Designing a minibinder against a bacterial tetratricopeptide repeat protein

The most distinctive residue at this site is a helical arginine on the target, which meets two aspartates and a serine of the 73-residue starting binder. Every structure and binding outcome here comes from a model, and none has been measured.

Target: MFGQWKKILVVAIVAFVLYMGCNSQTMLKTESFFRKENPNLAMTPKVCYFLGNIAYMTFRYQLAVSIIDRNLKDFPYAPGATNAEFRRALSYEKLGKYDTAIKYYEEFLFAHPKDNRYESVSNRVAKLKALHQES

Starting binder: SEESKEAARRLIEFAEVIMEINDTLGSLKDLADDPSSGNEEWREELLEKLGELFDEAEEALDKYIDAAKAAAQ

Predicted structure:
């Protein structure tokens, strides 16, 4: 019990970072700063994917796909790219852009046949196609 | 100074752990948005990883604090 105060402090820092990430202008300025000032720094892709995930976790799906599209174009093999591929497809689904979501889900399935999400994404694609065809 | 450089390195290490926690929380959201029953083992792995990352973050924060105190002397 007494050793948990530092864990509580870390949780508070994580929550504060997520709370501060609710400001889209702050997020875009941070992205621009790292891309413009330090485009080749190893930290830059990590920060950029972190920002995309903040948008995703706060349900700002239009912002999320905008950031993720840039990240996957510029940093396709950086840590976080695989999760970003899935989250992009899901975000387009949440936006009601079902043809786009299906495209990106299928690209995810092709690129990552051993991902733990494979079966569920396959089932989701089938469901979306059925709903889209029955309009 | 060397102390300031060390503090900066420790801060970067802490930030990297925080970003990894963020991605792991994102993976838990991925599972929450997908009700497949076949993901229960994956959820437990993510929860275990999250606990390890919080322990790692605590250690990294301690190292940063120590380095920051040294740099302030």
């Amino acid at each position: 019990m007494f050793g948990q105060w530092k864990k509580i402090l870390v949780v508070a820092i994580v929550a504060f970072v997520l709370y501060m990430g609710c400001n889209s202008q702050t997020m875009l300025k941070t992205e621009s700063f790292f891309r413009k000032e330090n485009p080749n720094l190893a930290m830059t892709p990590k920060v950029c994917y972190f920002l995309g995930n903040i948008a995703y976790m706060t349900f700002r799906y239009q912002l999320a796909v905008s950031i993720i599209d840039r990240n996957l174009k510029d940093f396709p093999y950086a840590p976080g790219a695989t999760n970003a591929e899935f989250r992009r497809a899901l975000s387009y689904e949440k936006l009601g852009k079902y043809d786009t979501a299906i495209k990106y889900y299928e690209e995810f399935l092709f690129a990552h046949p051993k991902d733990n999400r494979y079966e569920s994404v396959s089932n989701r694609v089938a469901k979306l196609k059925a709903l889209h065809q029955e309009s | 100074s060397e102390e300031s450089k060390e503090a900066a390195r420790r801060l970067i290490e802490f930030a990297e752990v925080i970003m990894e926690i963020n991605d792991t929380l994102g993976s838990l959201k991925d599972l929450a948005d997908d009700p497949s029953s076949g993901n229960e083992e994956w959820r437990e792995e993510l929860l275990e990883k999250l606990g390890e990352l919080f322990d790692e973050a605590e250690e990294a924060l301690d190292k940063y604090i120590d380095a920051a105190k040294a740099a302030a002397q």

That arginine is R87. The binder's first helix runs past it and across target M43, F50, Y56 and M57, while its second helix lies against target K7, V10 and V11. Each mutant is built on and compared with the template, meaning the best design so far.

1. I to H at position 18 and D to N at position 30 give a mutant predicted to associate far less readily. Binder D30 forms salt bridges with target R87 and R117, and I18 grazes V10 and V14. The mutant cannot be placed reliably, so its contacts are unknown. Removing a charge beside arginines could hurt, as could putting a polar ring near valines.

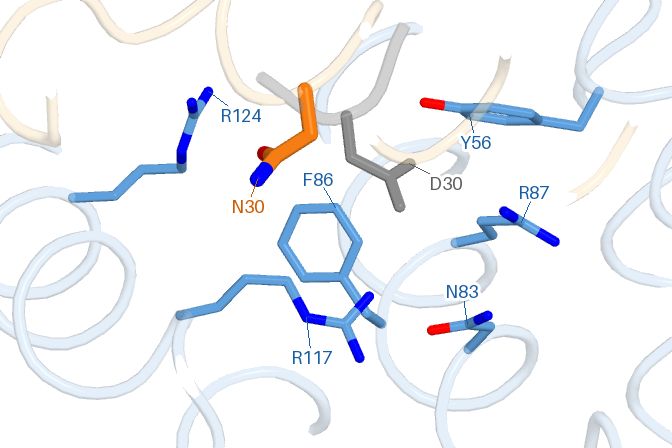
D to N at position 30 beside target Y56, R87 and R117, with the old side chain gray, the new one orange and target residues blue. These views use one predicted model apiece and draw its polar contacts as dashes; some don't hold up in repeat predictions, and the text doesn't count them.

2. D to E at position 30 and W to Y at position 42 have the predicted consequence of greatly strengthened binding. Binder E30 keeps the arginine salt bridges and adds packing against target Y56 and L90, while Y42 gives up the tryptophan's contact with N116. Glutamate's extra methylene plausibly supplies nonpolar contact without sacrificing charge, though neither substitution is tested alone. This mutant becomes the template.

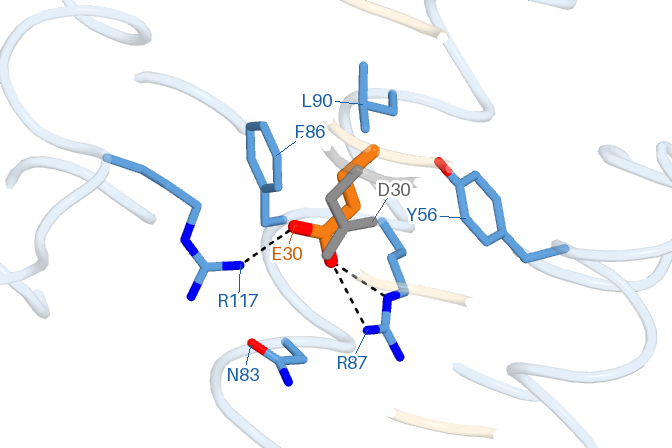
D to E at position 30, with target Y56, F86, R87, L90 and R117.

3. With G to D at position 51 and F to L at position 54, predicted affinity stays about the same. Binder position 51 has no lasting target contact either way. F54 rests against target V10, V11 and V14, whereas the smaller leucine only brushes V10, a loss this template seems to tolerate. The template is unchanged.

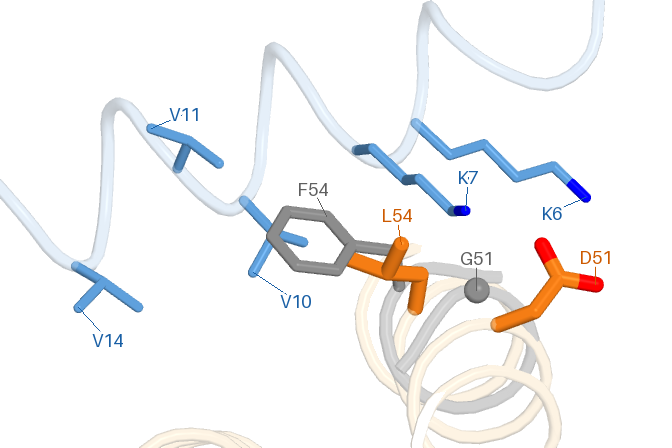
F to L at position 54 and G to D at position 51, near target K7, V10, V11 and V14.

4. I to W at position 12 and E to V at position 30 make a mutant expected to associate less readily. Binder W12 keeps target M43 and also reaches F34. V30 still touches Y56, F86 and L90 but cannot form salt bridges, suggesting that nonpolar contact alone does not replace the acid.

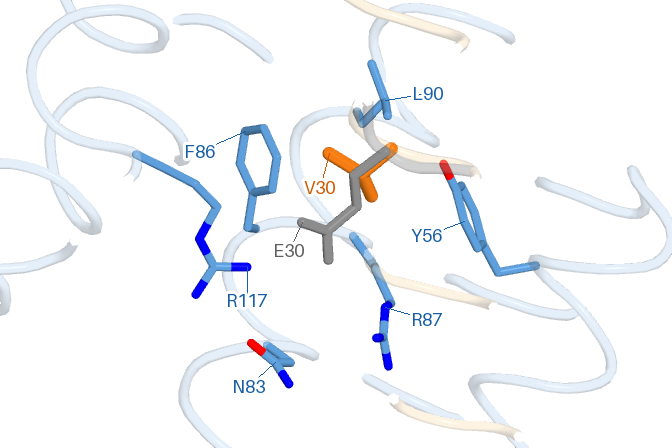
E to V at position 30, with target Y56, F86, R87, L90 and R117.

5. L to A at position 25 and L to V at position 61 leave modelled binding roughly preserved. Binder A25 still reaches target M57, while V61 loses L9 and just skims V10. Neither leucine appears essential in this template, which stays in place.

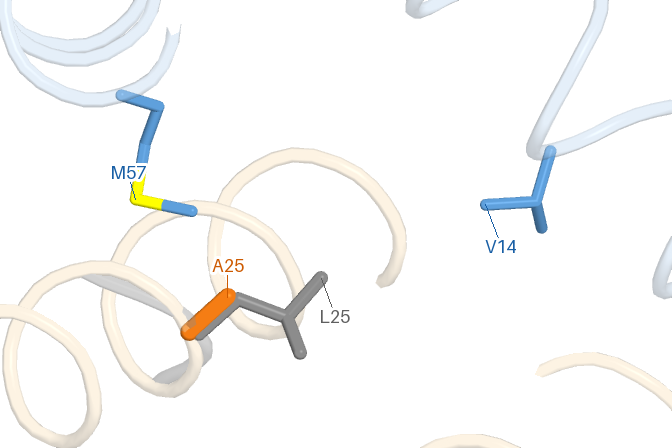
L to A at position 25, with target V14 and M57.

6. With F to Y at position 54 and L to H at position 61, predicted affinity goes up. Binder Y54 keeps target V10 and V11 and trades V14 for K7, while H61 loses the leucine's contact with L9. Elsewhere, binder N22 gains a hydrogen bond to target Y19, and L25 now meets V11 and Y19. The benefit may come from this closer fit, but cannot be assigned to either substitution. This is the new template.

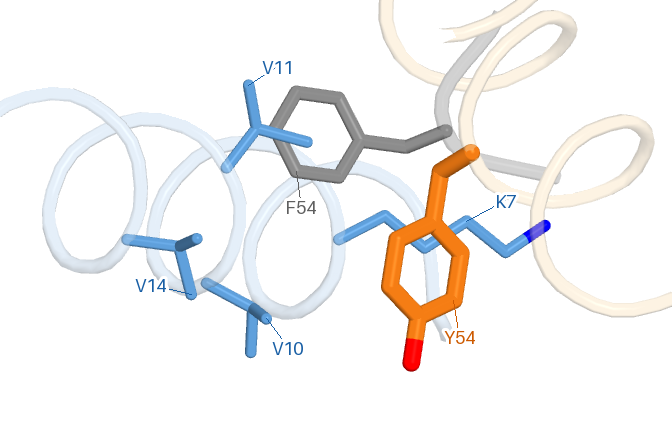
F to Y at position 54, with target K7, V10, V11 and V14.

7. G to V at position 26 and R to E at position 43 yield a mutant computed to associate much less readily. Binder position 43 stays off the interface. G26 sits just clear of target N53, Y56, M57 and R87, and valine presses against Y56, M57 and R87. The binder shifts, and its N22 loses hydrogen bonds to Y19, F50 and N53. There is probably too little room for a branched side chain.

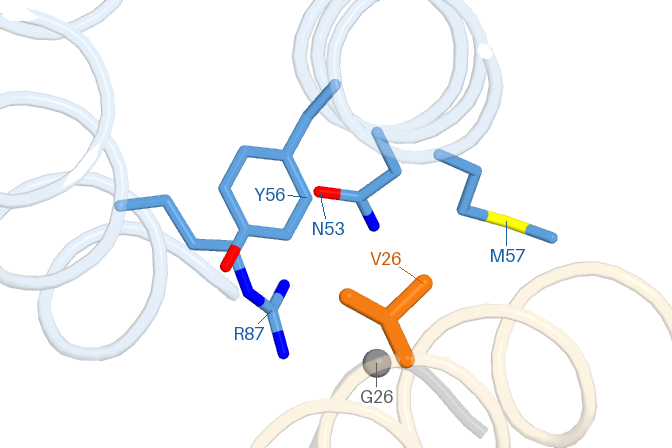
G to V at position 26 near target N53, Y56, M57 and R87, with the old binder laid onto the new pose.

8. E to P at position 3 and N to Q at position 22 bring sharply weakened binding in the model. Binder position 3 makes no steady contact, although proline could disturb its helix. Q22 keeps the asparagine's bonds to target F50 and N53 but loses Y19, and nearby binder L25 lets go of V11 and Y19. The longer amide seems to fit poorly.

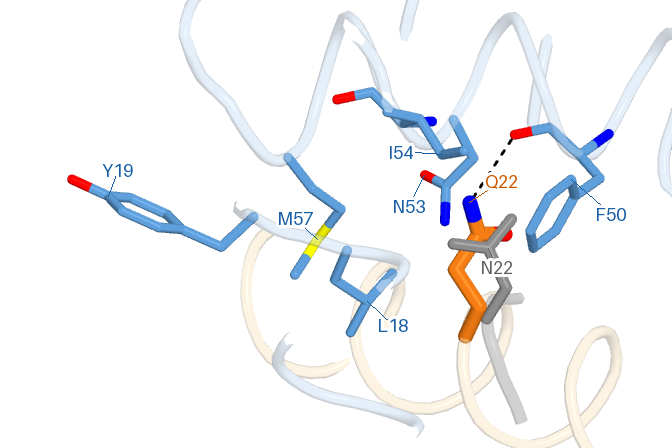
N to Q at position 22, with target Y19, F50 and N53.

9. With N to Q at position 22 and G to D at position 51, predicted affinity goes far down. Binder Q22 again loses target Y19, and L25 loses the same partners. D51 gives up glycine's faint contact with Q4 and K7. Since D51 was tolerated in mutant 3, albeit on an earlier template, the glutamine shared with mutant 8 is the likelier cause.

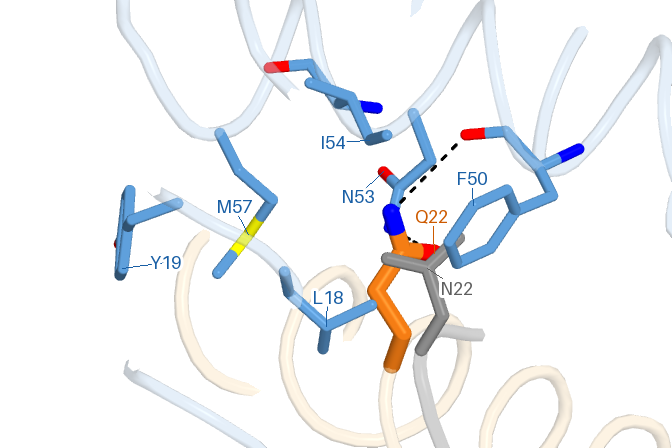
N to Q at position 22, among target Y19, F50, N53 and M57.

10. E to Y at position 16 and K to Q at position 29 produce a mutant predicted to associate far less readily. Binder Y16 touches target M43 and K46 but forfeits the K46 salt bridge. K29 lies along Y56, M57 and F59 and hydrogen-bonds to Y61, whereas the shorter glutamine keeps only M57. The binder moves, and either loss could be responsible.

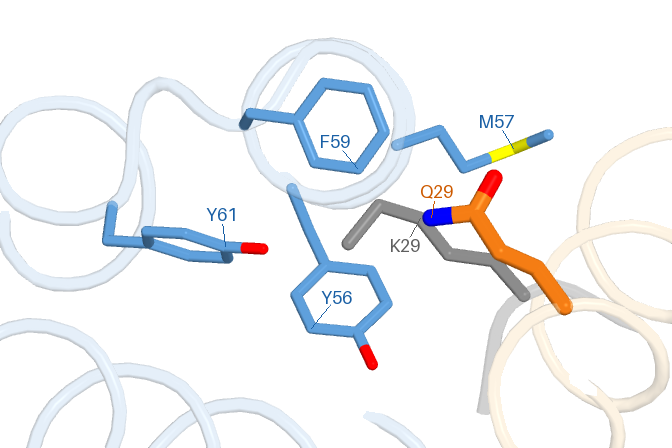
K to Q at position 29, with target Y56, M57, F59 and Y61.

11. D to E at position 23 and E to A at position 30 are expected to weaken binding severely. Binder E23 retains the aspartate's bonds to target N83 and R87. A30 keeps only F86, and the binder settles differently. Losing the salt bridges and most of the packing at position 30 is the more obvious explanation.

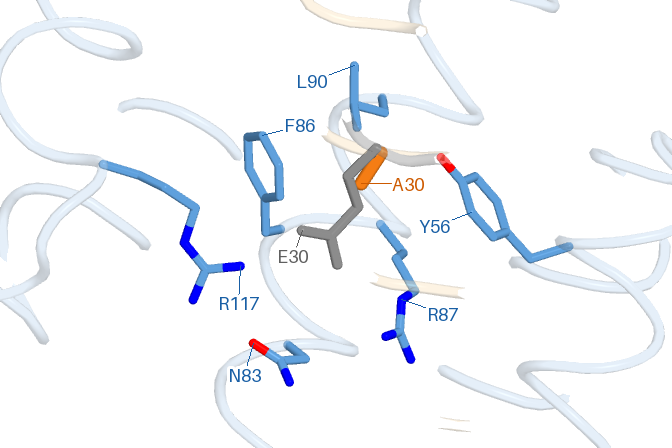
E to A at position 30, with target Y56, F86, R87, L90 and R117.

12. With E to Y at position 30 and Y to W at position 54, computed affinity drops steeply. Binder Y30 touches target F86 and R117 and hydrogen-bonds to S120, but has no salt bridges. W54 loses the tyrosine's hold on K7, V10 and V11. The pose changes, perhaps because these larger rings do not fit.

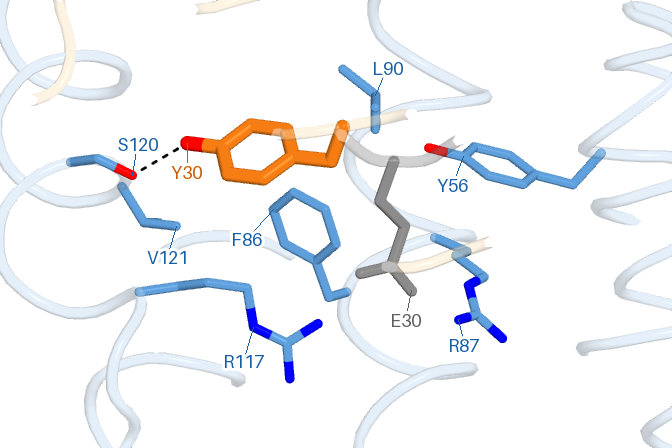
E to Y at position 30, with target F86, R87, R117 and S120.

13. K to R at position 29 and E to D at position 30 give a mutant modelled to associate much less readily. Binder R29 keeps lysine's partners and adds hydrogen bonds to the target backbone at Y56 and M57. D30 keeps its salt bridges but no longer packs against Y56, R87 or L90. The binder shifts and its N22 loses bonds to Y19 and F50, so the local gains may come at the expense of overall fit.

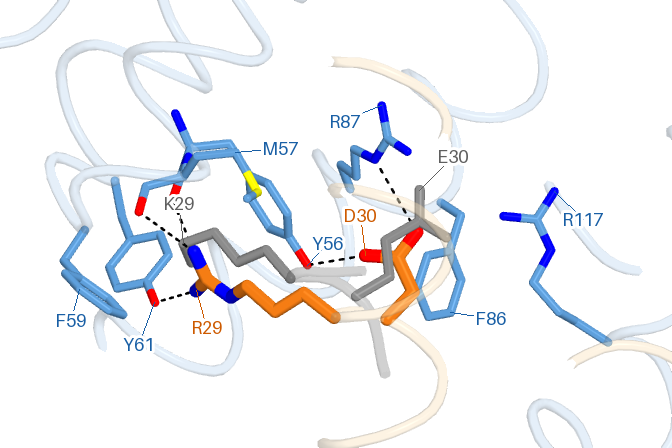
K to R at position 29 and E to D at position 30, with target Y56, M57, F59, R87 and R117.

14. M to W at position 19 and E to G at position 30 lead to greatly weakened predicted binding. Binder M19 nestles among target M43, K46, V47 and F50, while tryptophan leaves M43 and V47 for P79 and G80. G30 retains only a backbone hydrogen bond to Y56. Both changes remove contacts, and glycine may also loosen the helix.

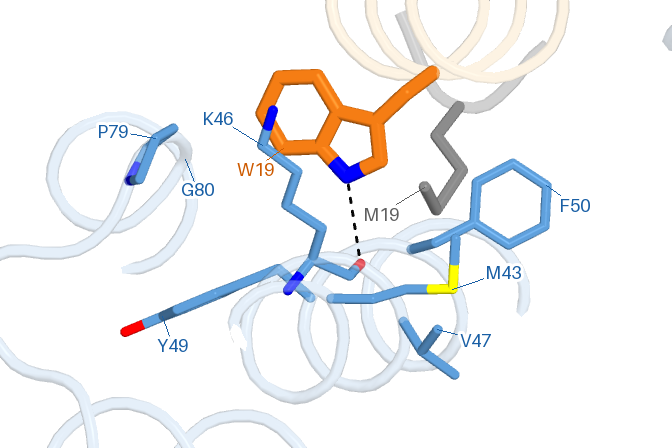
M to W at position 19, with target M43, K46, V47, F50, P79 and G80.

15. With E to D at position 30 and Y to F at position 54, predicted affinity falls a long way. Both restore the starting residue. Binder D30 keeps the salt bridges but loses packing against target Y56 and L90, and F54 holds only V11. Y42 and H61 remain, so they are evidently not enough to sustain the earlier gains.

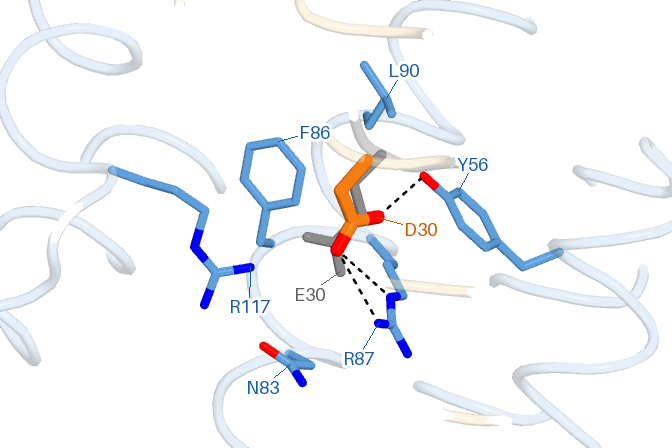
E to D at position 30, with target Y56, F86, R87, L90 and R117.

16. I to R at position 12 and E to M at position 30 make a mutant expected to associate far less readily. Binder R12 still touches target M43. M30 reproduces glutamate's packing and adds N83, but has no charge to offer R87 or R117. That again suggests the acid matters, although R12 may contribute to the drop.

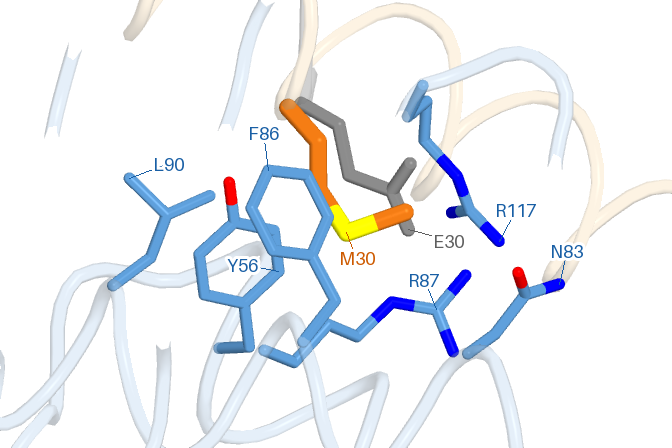
E to M at position 30, with target Y56, N83, F86, R87, L90 and R117.

The best design overall is mutant 6, which carries E30, Y42, Y54 and H61. It has a confidently modelled interface and is predicted to bind far better than the starting binder.

Final binder: SEESKEAARRLIEFAEVIMEINDTLGSLKELADDPSSGNEEYREELLEKLGELYDEAEEAHDKYIDAAKAAAQ

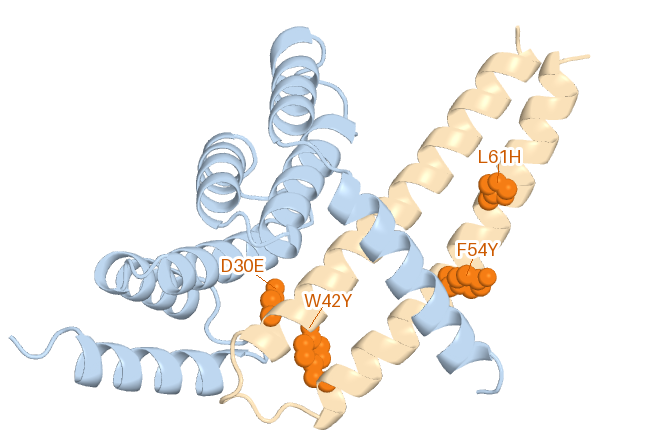
The whole final complex, with the target pale blue, the binder pale orange and side chains that differ from the start as orange spheres.

So what does this target want? Substitutions always came in pairs, so single-position preferences are inferences. The predictions most consistently favor glutamate at binder position 30, charged for target R87 and R117 and long enough to lie against Y56 and L90. They also favor asparagine at 22 to bond with target Y19, F50 and N53, glycine at the tight position 26, and tyrosine at 54 against K7, V10 and V11.

The rest of the modelled interface relies on acids at binder positions 16, 23, 33 and 55, facing target K46, R87, K94 and K7 respectively. Binder M19 supplies a flexible nonpolar chain beside target V47 and F50, and K29 a long chain that reaches Y61.

The predictions argue against a neutral or shorter residue at binder position 30, glutamine at 22, valine at 26, tryptophan at 19 or 54, and replacing K29. Extra contacts are a poor guide when they come with a displaced binder or a lost salt bridge.